The starting design was an antibody Fv placed against a DUF2922 domain-containing protein from Negativicutes. All structures and binding outcomes described here were predicted computationally, not measured.

Target: MAKTLEMVFRNTSGKEVTLNVADPKENLTLAEVKVIMQDIVAKNIFTSKTGDFAQVVEARMTSKDTAVLA

Starting design: VH: QVQLQQSGPRLVRPSQTLSLTCAISGDSDSSSSALWSWIRQSPSRGLEWLGRTRLGSRWEDDYAVSVKSRITVNPDTSRNQFTLQLNSVTPEDTALYYCARLDSDIETLNWAFDYWGQGTLVTVSS VL: QSALTQPASVSGSPGQSITISCTGTSSDVGLFIGISWYQQHPDKAPKVLLYETSKRPSGVSSRFSGSKSGNTASLTISGLQAEDQADYHCSSFVLSRGIVFGGGTKLTVL

Computed backbone of the complex, before any changes:
Amino acid sequence: MAKTLEMVFRNTSGKEVTLNVADPKENLTLAEVKVIMQDIVAKNIFTSKTGDFAQVVEARMTSKDTAVLA
Amino acid sequence: QVQLQQSGPRLVRPSQTLSLTCAISGDSDSSSSALWSWIRQSPSRGLEWLGRTRLGSRWEDDYAVSVKSRITVNPDTSRNQFTLQLNSVTPEDTALYYCARLDSDIETLNWAFDYWGQGTLVTVSS
Amino acid sequence: QSALTQPASVSGSPGQSITISCTGTSSDVGLFIGISWYQQHPDKAPKVLLYETSKRPSGVSSRFSGSKSGNTASLTISGLQAEDQADYHCSSFVLSRGIVFGGGTKLTVL
């Protein structure tokens, strides 16, 4: 069971870009993630080929389970 | 390839300003996504990130809380270099100072300091 | 005090595997983003070994591997060799603190 936090931003060109975090901290709340994403934008830490991160769009948690069919 | 060459004085007296320069040479195709940083190392504190800048006018600098009131990291795009100024130094600022590059491009994202200067041991003493 | 805690020292014999941990404190509700590991030999600048928890730059041996579980990242060195004797540092972005390094781990190869 693998979890990935997907943090979606919009860059200065209007395109969506996603920062993925594997195995995020347990019990992570939407409020905590939004604070993190706003700080990432405000500090201008990341960029993309089509522009810097400009705005927070959404956050989602993806889980993947793989079962062996016996 | 990127090379980082440091220069500056090795002895600074208490209460004075520590100033170091990092000159950047080599391949420049990643410089727009790079965060040009200063990091110091001491036996008691290990590696400490101090702050960073970008070469260019559109981004904000960021500094570690512990030094934020005393530090400036200045880009000089025309000379392809950046500087550290740390004001009001005390003996606790004695350390080996490095400049380093952090790649911040999300599509190639390494989020790692991949190029380091040679280091400058700065002693703060009377 | 660092937001990332590493053991001060670890030792092993040639051929063994060893693991160095890097743990965020519970009081930092920050998210480990972009965990990286550095090897530092005496009198030399650090050299990146791993980024994004487990990815190796070109030229870094596959003997170095990384993983993360919750607040703890791990660097594993398999097939330990004499030249692996060095200091090892972790780094990450931690909410409210920015870019931080662990305290460092001295690896001794006996």

Binder residues carry H: for the heavy chain or L: for the light chain, and target residues have no prefix. Numbering runs sequentially along each chain rather than following an antibody scheme.

CDR-H3 lay along a target loop, where H:Ser104 and H:Ile106 paired with the backbone of Thr47 and H:Trp111 covered Ile45 and Phe46. CDR-H2 hydrogen-bonded to the backbone of Lys43 and Asn44. In the light chain, L:Leu31 occupied a hydrophobic patch around Pro24 and Leu28, while L:Leu95 rested on the helix bearing Val35, Ile36 and Asp39. Each mutant was made from and compared with the working design, meaning the best one up to that point.

The first mutant changed H:Arg58 to Gly and L:Leu95 to Phe. The arginine had only grazed Asn44 and Asp52, and the leucine had lain on the helix. Predicted affinity was about the same, and neither change was kept. Phenylalanine met the same helix residues as leucine, suggesting that a larger hydrophobic group found little more to cover.

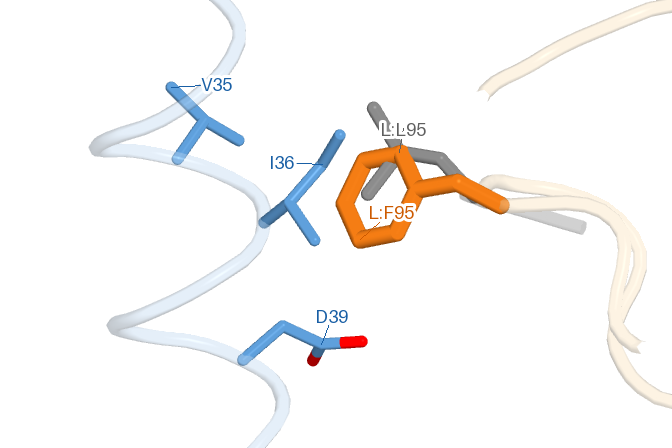
L:Leu95 to Phe beside Val35, Ile36 and Asp39, with the old side chain gray, the new one orange and target residues blue. Only one of the repeated predictions is pictured each time, with dashes for its possible hydrogen bonds; the discussion ignores those that don't recur across predictions.

H:Arg54, which hydrogen-bonded to the backbone of Asn44, was next changed to Lys. The change was computed to be neutral and was set aside. Lysine preserved the positive charge, but it gave up that bond and only brushed Asp52.

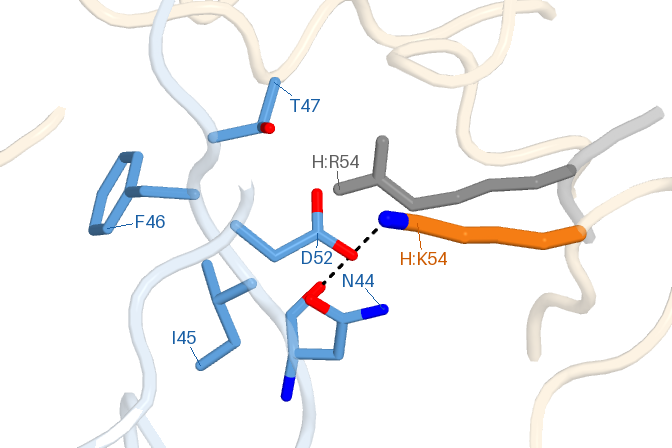
H:Arg54 to Lys, shown with Asn44, Thr47 and Asp52.

Another mutant paired H:Asp29 to Val with L:Leu95 to Phe. The aspartate, in CDR-H1, had no lasting contact with the target, while the leucine touched Val35, Ile36 and Asp39. The modelled interface neither improved nor deteriorated, so the working design stood. Valine also stayed clear of the target, and the phenylalanine lay against Ile36 and Asp39, again with no evident advantage.

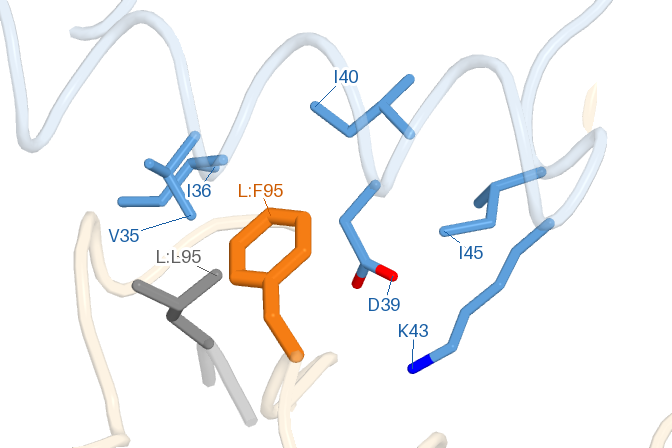
L:Leu95 to Phe near Val35, Ile36, Asp39 and Ile40.

H:Arg54 to Lys was then combined with H:Trp111 to Leu. The arginine had bonded to the Asn44 backbone, and the tryptophan had covered Ile45 and Phe46. Predicted affinity was higher, and both changes entered the working design. The lysine now formed a salt bridge with Asp52, and the leucine retained both hydrophobic partners. Elsewhere, H:Asp105 reached Thr47, L:Phe93 reached Ile40 and the L:Ser96 backbone bonded to Asp39. Since the lysine alone had been neutral, the smaller residue at H:111 may have let the loops settle closer, although it was never tested separately.

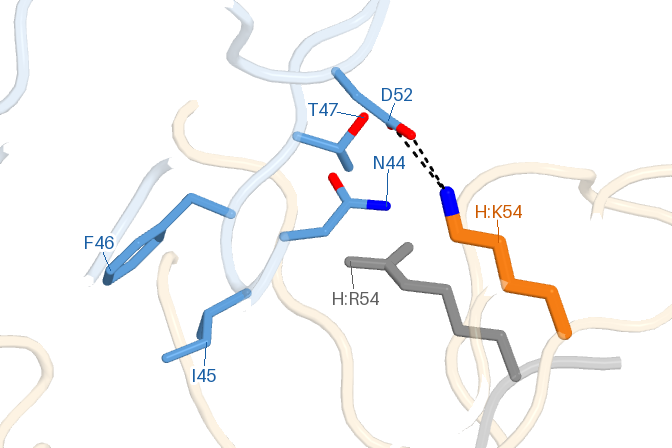
H:Arg54 to Lys with Asp52 and the loop from Asn44 to Thr47.

In CDR-L3, L:Phe93 was changed to Leu. Its ring had touched Asp39, Ile40, Lys43 and Ile45. The modelled interface deteriorated, and phenylalanine stayed. Leucine contacted Ile45 and Phe46 but no longer the helix, so the ring's size probably helped it span the junction of helix and loop.

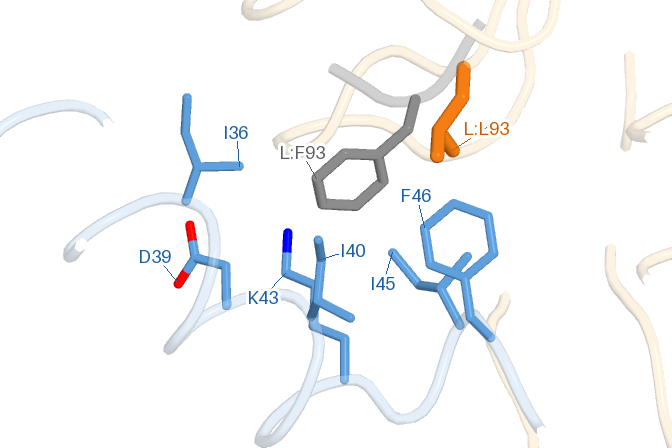
L:Phe93 to Leu among Asp39, Ile40, Lys43, Ile45 and Phe46.

The next change was H:Arg58 to Trp, at a CDR-H2 position with no stable target contact in the working design. It was expected to reduce affinity and was dropped. Tryptophan found no partner either, and the bond from L:Ser96 to Asp39 disappeared elsewhere. The local contacts did not explain the result.

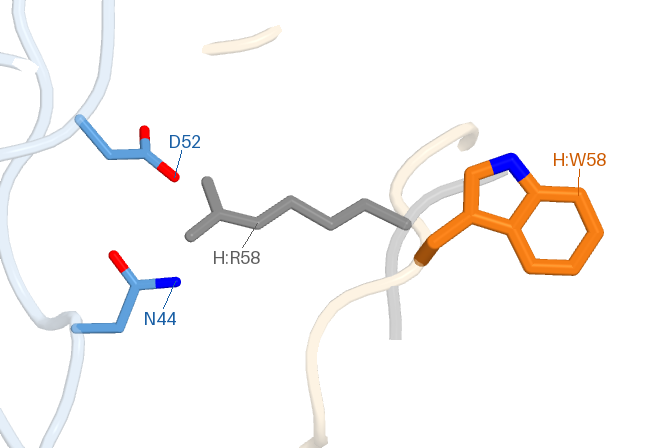
H:Arg58 to Trp, shown with Asn44 and Asp52.

H:Asn110, a CDR-H3 residue in marginal contact with Leu19 and Phe46, was changed to Met. This was computed to be unfavorable and was not kept. Methionine did lean on Leu19, but L:Phe93 lost Ile40 and L:Ser96 lost Asp39. The long side chain may have gained its contact at the cost of the light chain's fit.

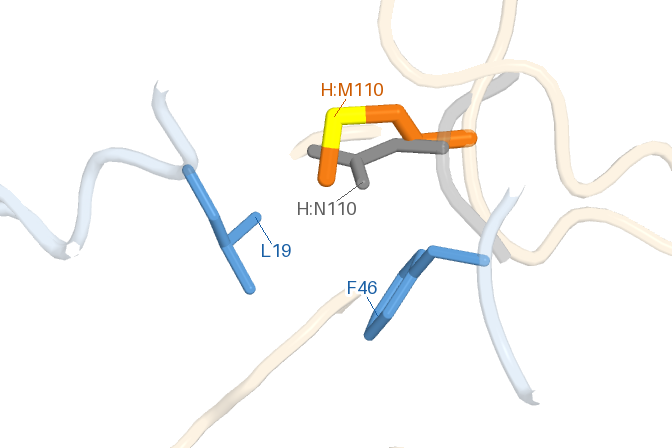
H:Asn110 to Met beside Leu19 and Phe46.

One mutant changed both H:Ser104 to Pro and H:Glu107 to Arg. The serine had hydrogen-bonded to the backbone of Ile45 and Thr47, and the glutamate had lain against Lys49 and bonded to its backbone. Predicted affinity was lower, and both were discarded. Proline only skimmed Lys49, and arginine held no consistent contact. Proline lacks both a hydroxyl and a backbone NH, while arginine brings positive charge toward a lysine, so either could have been responsible.

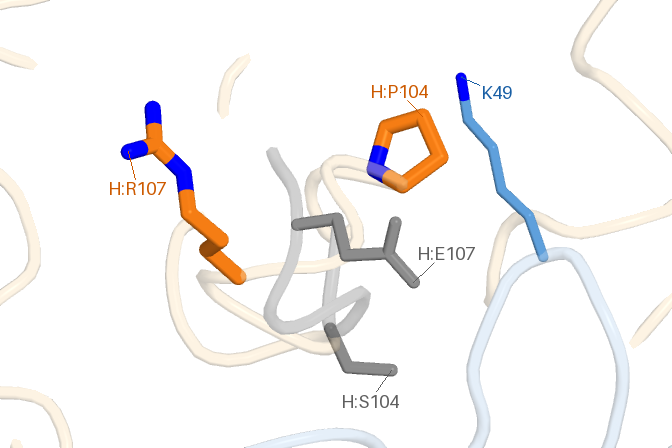
H:Ser104 to Pro and H:Glu107 to Arg near Lys49, with the old binder overlaid on the new pose.

H:Asn110, still at the fringe of Leu19 and Phe46, was also changed to Val. The modelled interface improved, and valine was carried forward. It touched those residues just as lightly, and the only gain was a distant bond from the L:Gly70 backbone to Asp23. Direct contacts therefore explained little, though a compact, beta-branched residue may have steadied CDR-H3 without methionine's length.

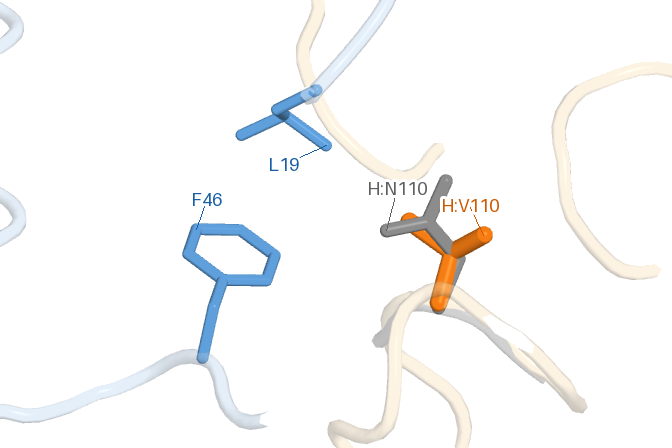
H:Asn110 to Val beside Leu19 and Phe46.

H:Ile106 was changed to Arg. The isoleucine had nestled against Phe46 and Phe53 while its backbone paired with Thr47. Predicted affinity was far lower, and isoleucine was retained. Arginine made no stable contact, and the neighboring H:Ser104 lost its bonds to Ile45 and Thr47. A charged group is costly to bury among aromatic rings, and its exclusion probably disrupted the backbone pairing.

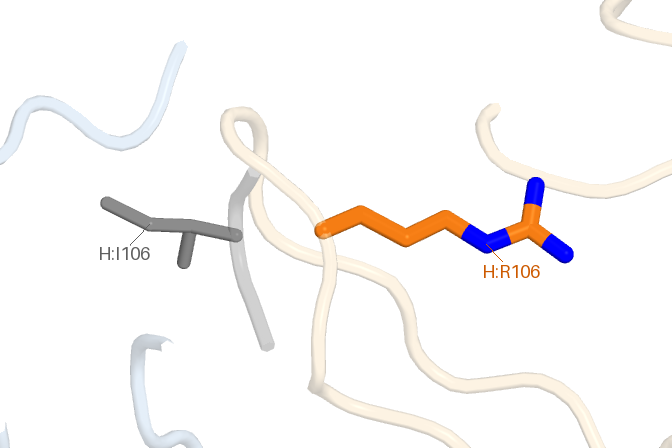
H:Ile106 to Arg, with the old binder overlaid on the new pose and no target residue near enough to draw.

The following mutant combined H:Lys54 to Arg with H:Ile106 to Leu. The lysine had formed the salt bridge with Asp52, and the isoleucine had engaged Phe46, Thr47 and Phe53. The modelled interface deteriorated sharply, so neither was adopted. Arginine kept the salt bridge, and leucine kept isoleucine's contacts and added Leu19, but H:Asp105 came away from Thr47, Ser48 and Lys49. Leucine's different branching may have displaced its neighbor, although the two changes were not separated.

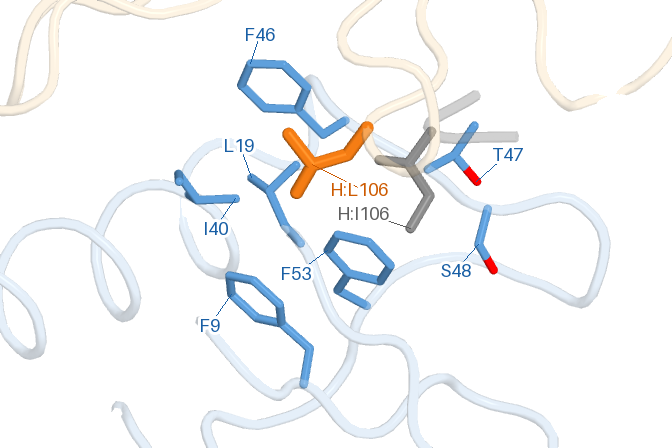
H:Ile106 to Leu among Leu19, Phe46, Thr47 and Phe53.

In the light chain, L:Ile33 to Leu was made together with L:Leu95 to His. The former residue had touched Phe46, and the latter Val35, Ile36 and Asp39. The pair was expected to reduce affinity and was left out. Yet the new leucine also reached Leu19, Val21 and Ile40, and histidine kept the helix contacts while hydrogen-bonding to Asp39. These contacts did not account for the loss. Partly burying a polar ring against Val35 and Ile36 was one possible cost.

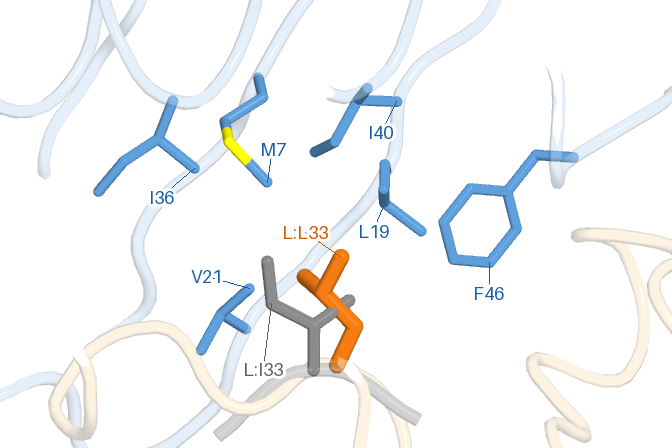
L:Ile33 to Leu with Leu19, Val21, Ile40 and Phe46.

L:Thr53, a CDR-L2 residue with no regular partner on the target, was changed to Val. The change was computed to be favorable and joined the working design. Valine likewise stayed off the target, but H:Glu60 gained a hydrogen bond to Asn44 and L:Ile33 reached Met7, while L:Gly70 lost its bond to Asp23. The effect was presumably indirect, and its cause was unclear.

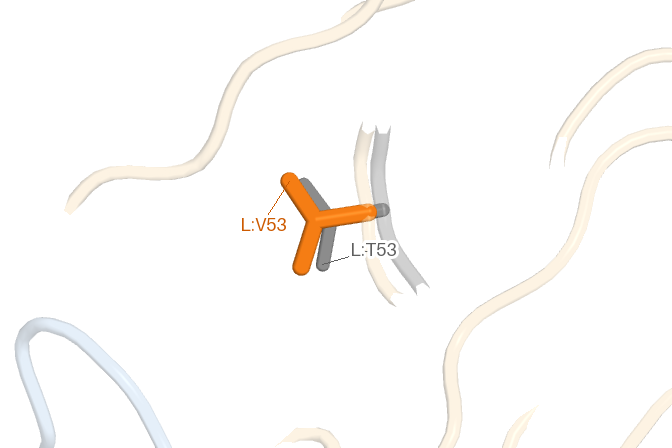
L:Thr53 to Val, with no target residue near enough to draw.

H:Asp29 to Val was then paired with L:Ser27 to Trp. The aspartate had remained out of contact, and the serine had made a backbone hydrogen bond with Lys25. Together they were expected to enhance affinity, and both were kept. Tryptophan spread across Lys25, Glu32 and Ile36, whereas valine found no lasting contact. A broad ring can cover both an isoleucine and the aliphatic stems of charged residues, which offered a plausible reason, although neither change was tested alone.

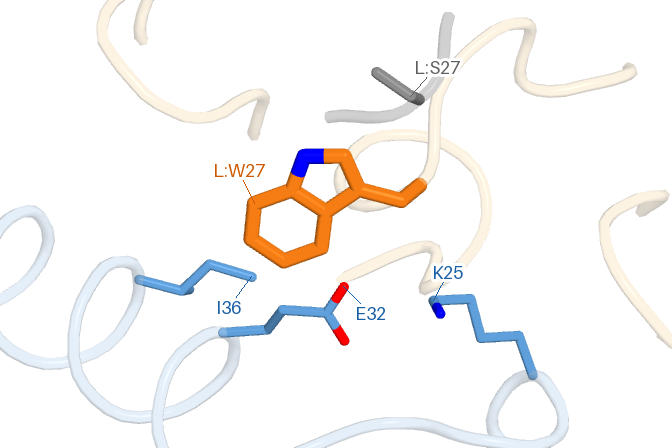
L:Ser27 to Trp beside Lys25, Glu32 and Ile36.

In CDR-H2, H:Glu60 was changed to Tyr. The glutamate had rested against Asn44 and hydrogen-bonded to it. Predicted affinity was lower, and glutamate stayed. Tyrosine still touched Asn44 but made no hydrogen bond, and H:Lys54 lost its bond to that residue's backbone. The site appeared to favor a polar network over added bulk.

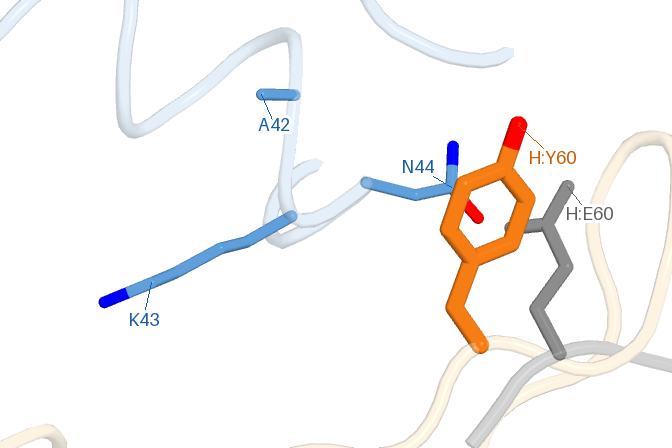
H:Glu60 to Tyr near Ala42, Lys43 and Asn44.

H:Val110, lightly touching Leu19 and Phe46, was changed to Leu. This was computed to be unfavorable, and valine remained. Leucine had no persistent target contact. As with methionine, the result suggested that this position suited a short, beta-branched side chain and that hydrophobicity alone was not enough.

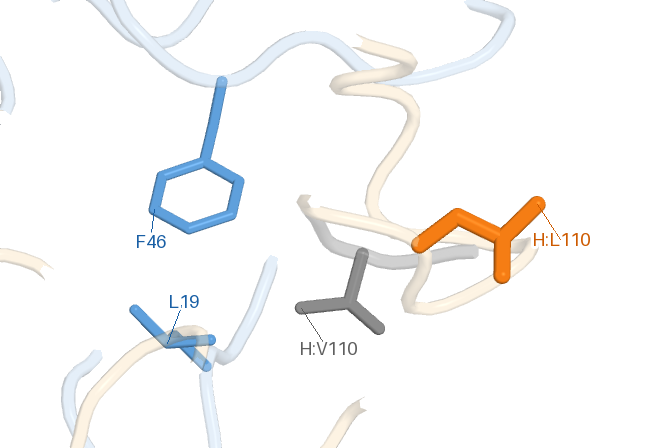
H:Val110 to Leu, shown with Leu19 and Phe46.

The best design overall carried H:Asp29 to Val, H:Arg54 to Lys, H:Asn110 to Val, H:Trp111 to Leu, L:Ser27 to Trp and L:Thr53 to Val. Its predicted affinity was far higher than that of the starting design, and its interface was modelled with confidence.

Final design: VH: QVQLQQSGPRLVRPSQTLSLTCAISGDSVSSSSALWSWIRQSPSRGLEWLGRTKLGSRWEDDYAVSVKSRITVNPDTSRNQFTLQLNSVTPEDTALYYCARLDSDIETLVLAFDYWGQGTLVTVSS VL: QSALTQPASVSGSPGQSITISCTGTSWDVGLFIGISWYQQHPDKAPKVLLYEVSKRPSGVSSRFSGSKSGNTASLTISGLQAEDQADYHCSSFVLSRGIVFGGGTKLTVL

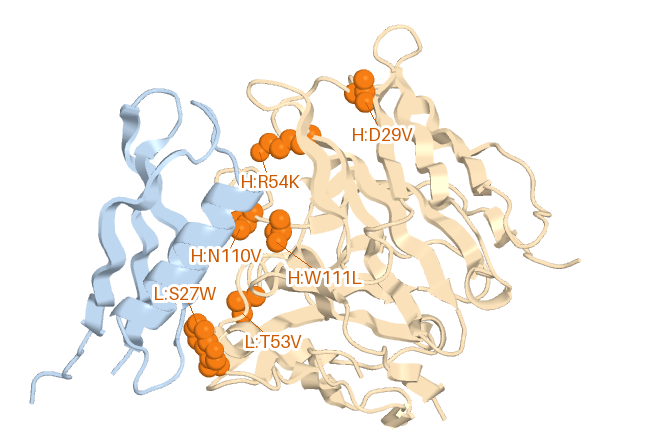
The final complex, with the target pale blue, the binder pale orange and side chains that differ from the start as orange spheres.

Against this target, the predictions favored a CDR-H3 that followed the loop from Ile45 to Lys49. That meant serine at H:104 for backbone hydrogen bonds, isoleucine at H:106 against Phe46 and Phe53, and acidic residues at H:105 and H:107 beside Lys49. Compact valine suited H:110. Leucine at H:111, over Ile45 and Phe46, was favored in combination with lysine at H:54 facing Asp52, and glutamate at H:60 supplied a polar partner for Asn44. Along the helix, the preferred design placed hydrophobic side chains, with aromatic rings at L:27 and L:93 and leucine sufficient at L:95.

The predictions argued most strongly against arginine at H:106, and against leucine there combined with arginine at H:54. They also disfavored longer side chains at H:110, leucine at L:93, tryptophan at H:58, tyrosine at H:60, proline at H:104 with arginine at H:107, and leucine at L:33 with histidine at L:95. Added contacts alone were a poor guide to predicted affinity, and the favored designs all preserved the close fit of CDR-H3 around Thr47.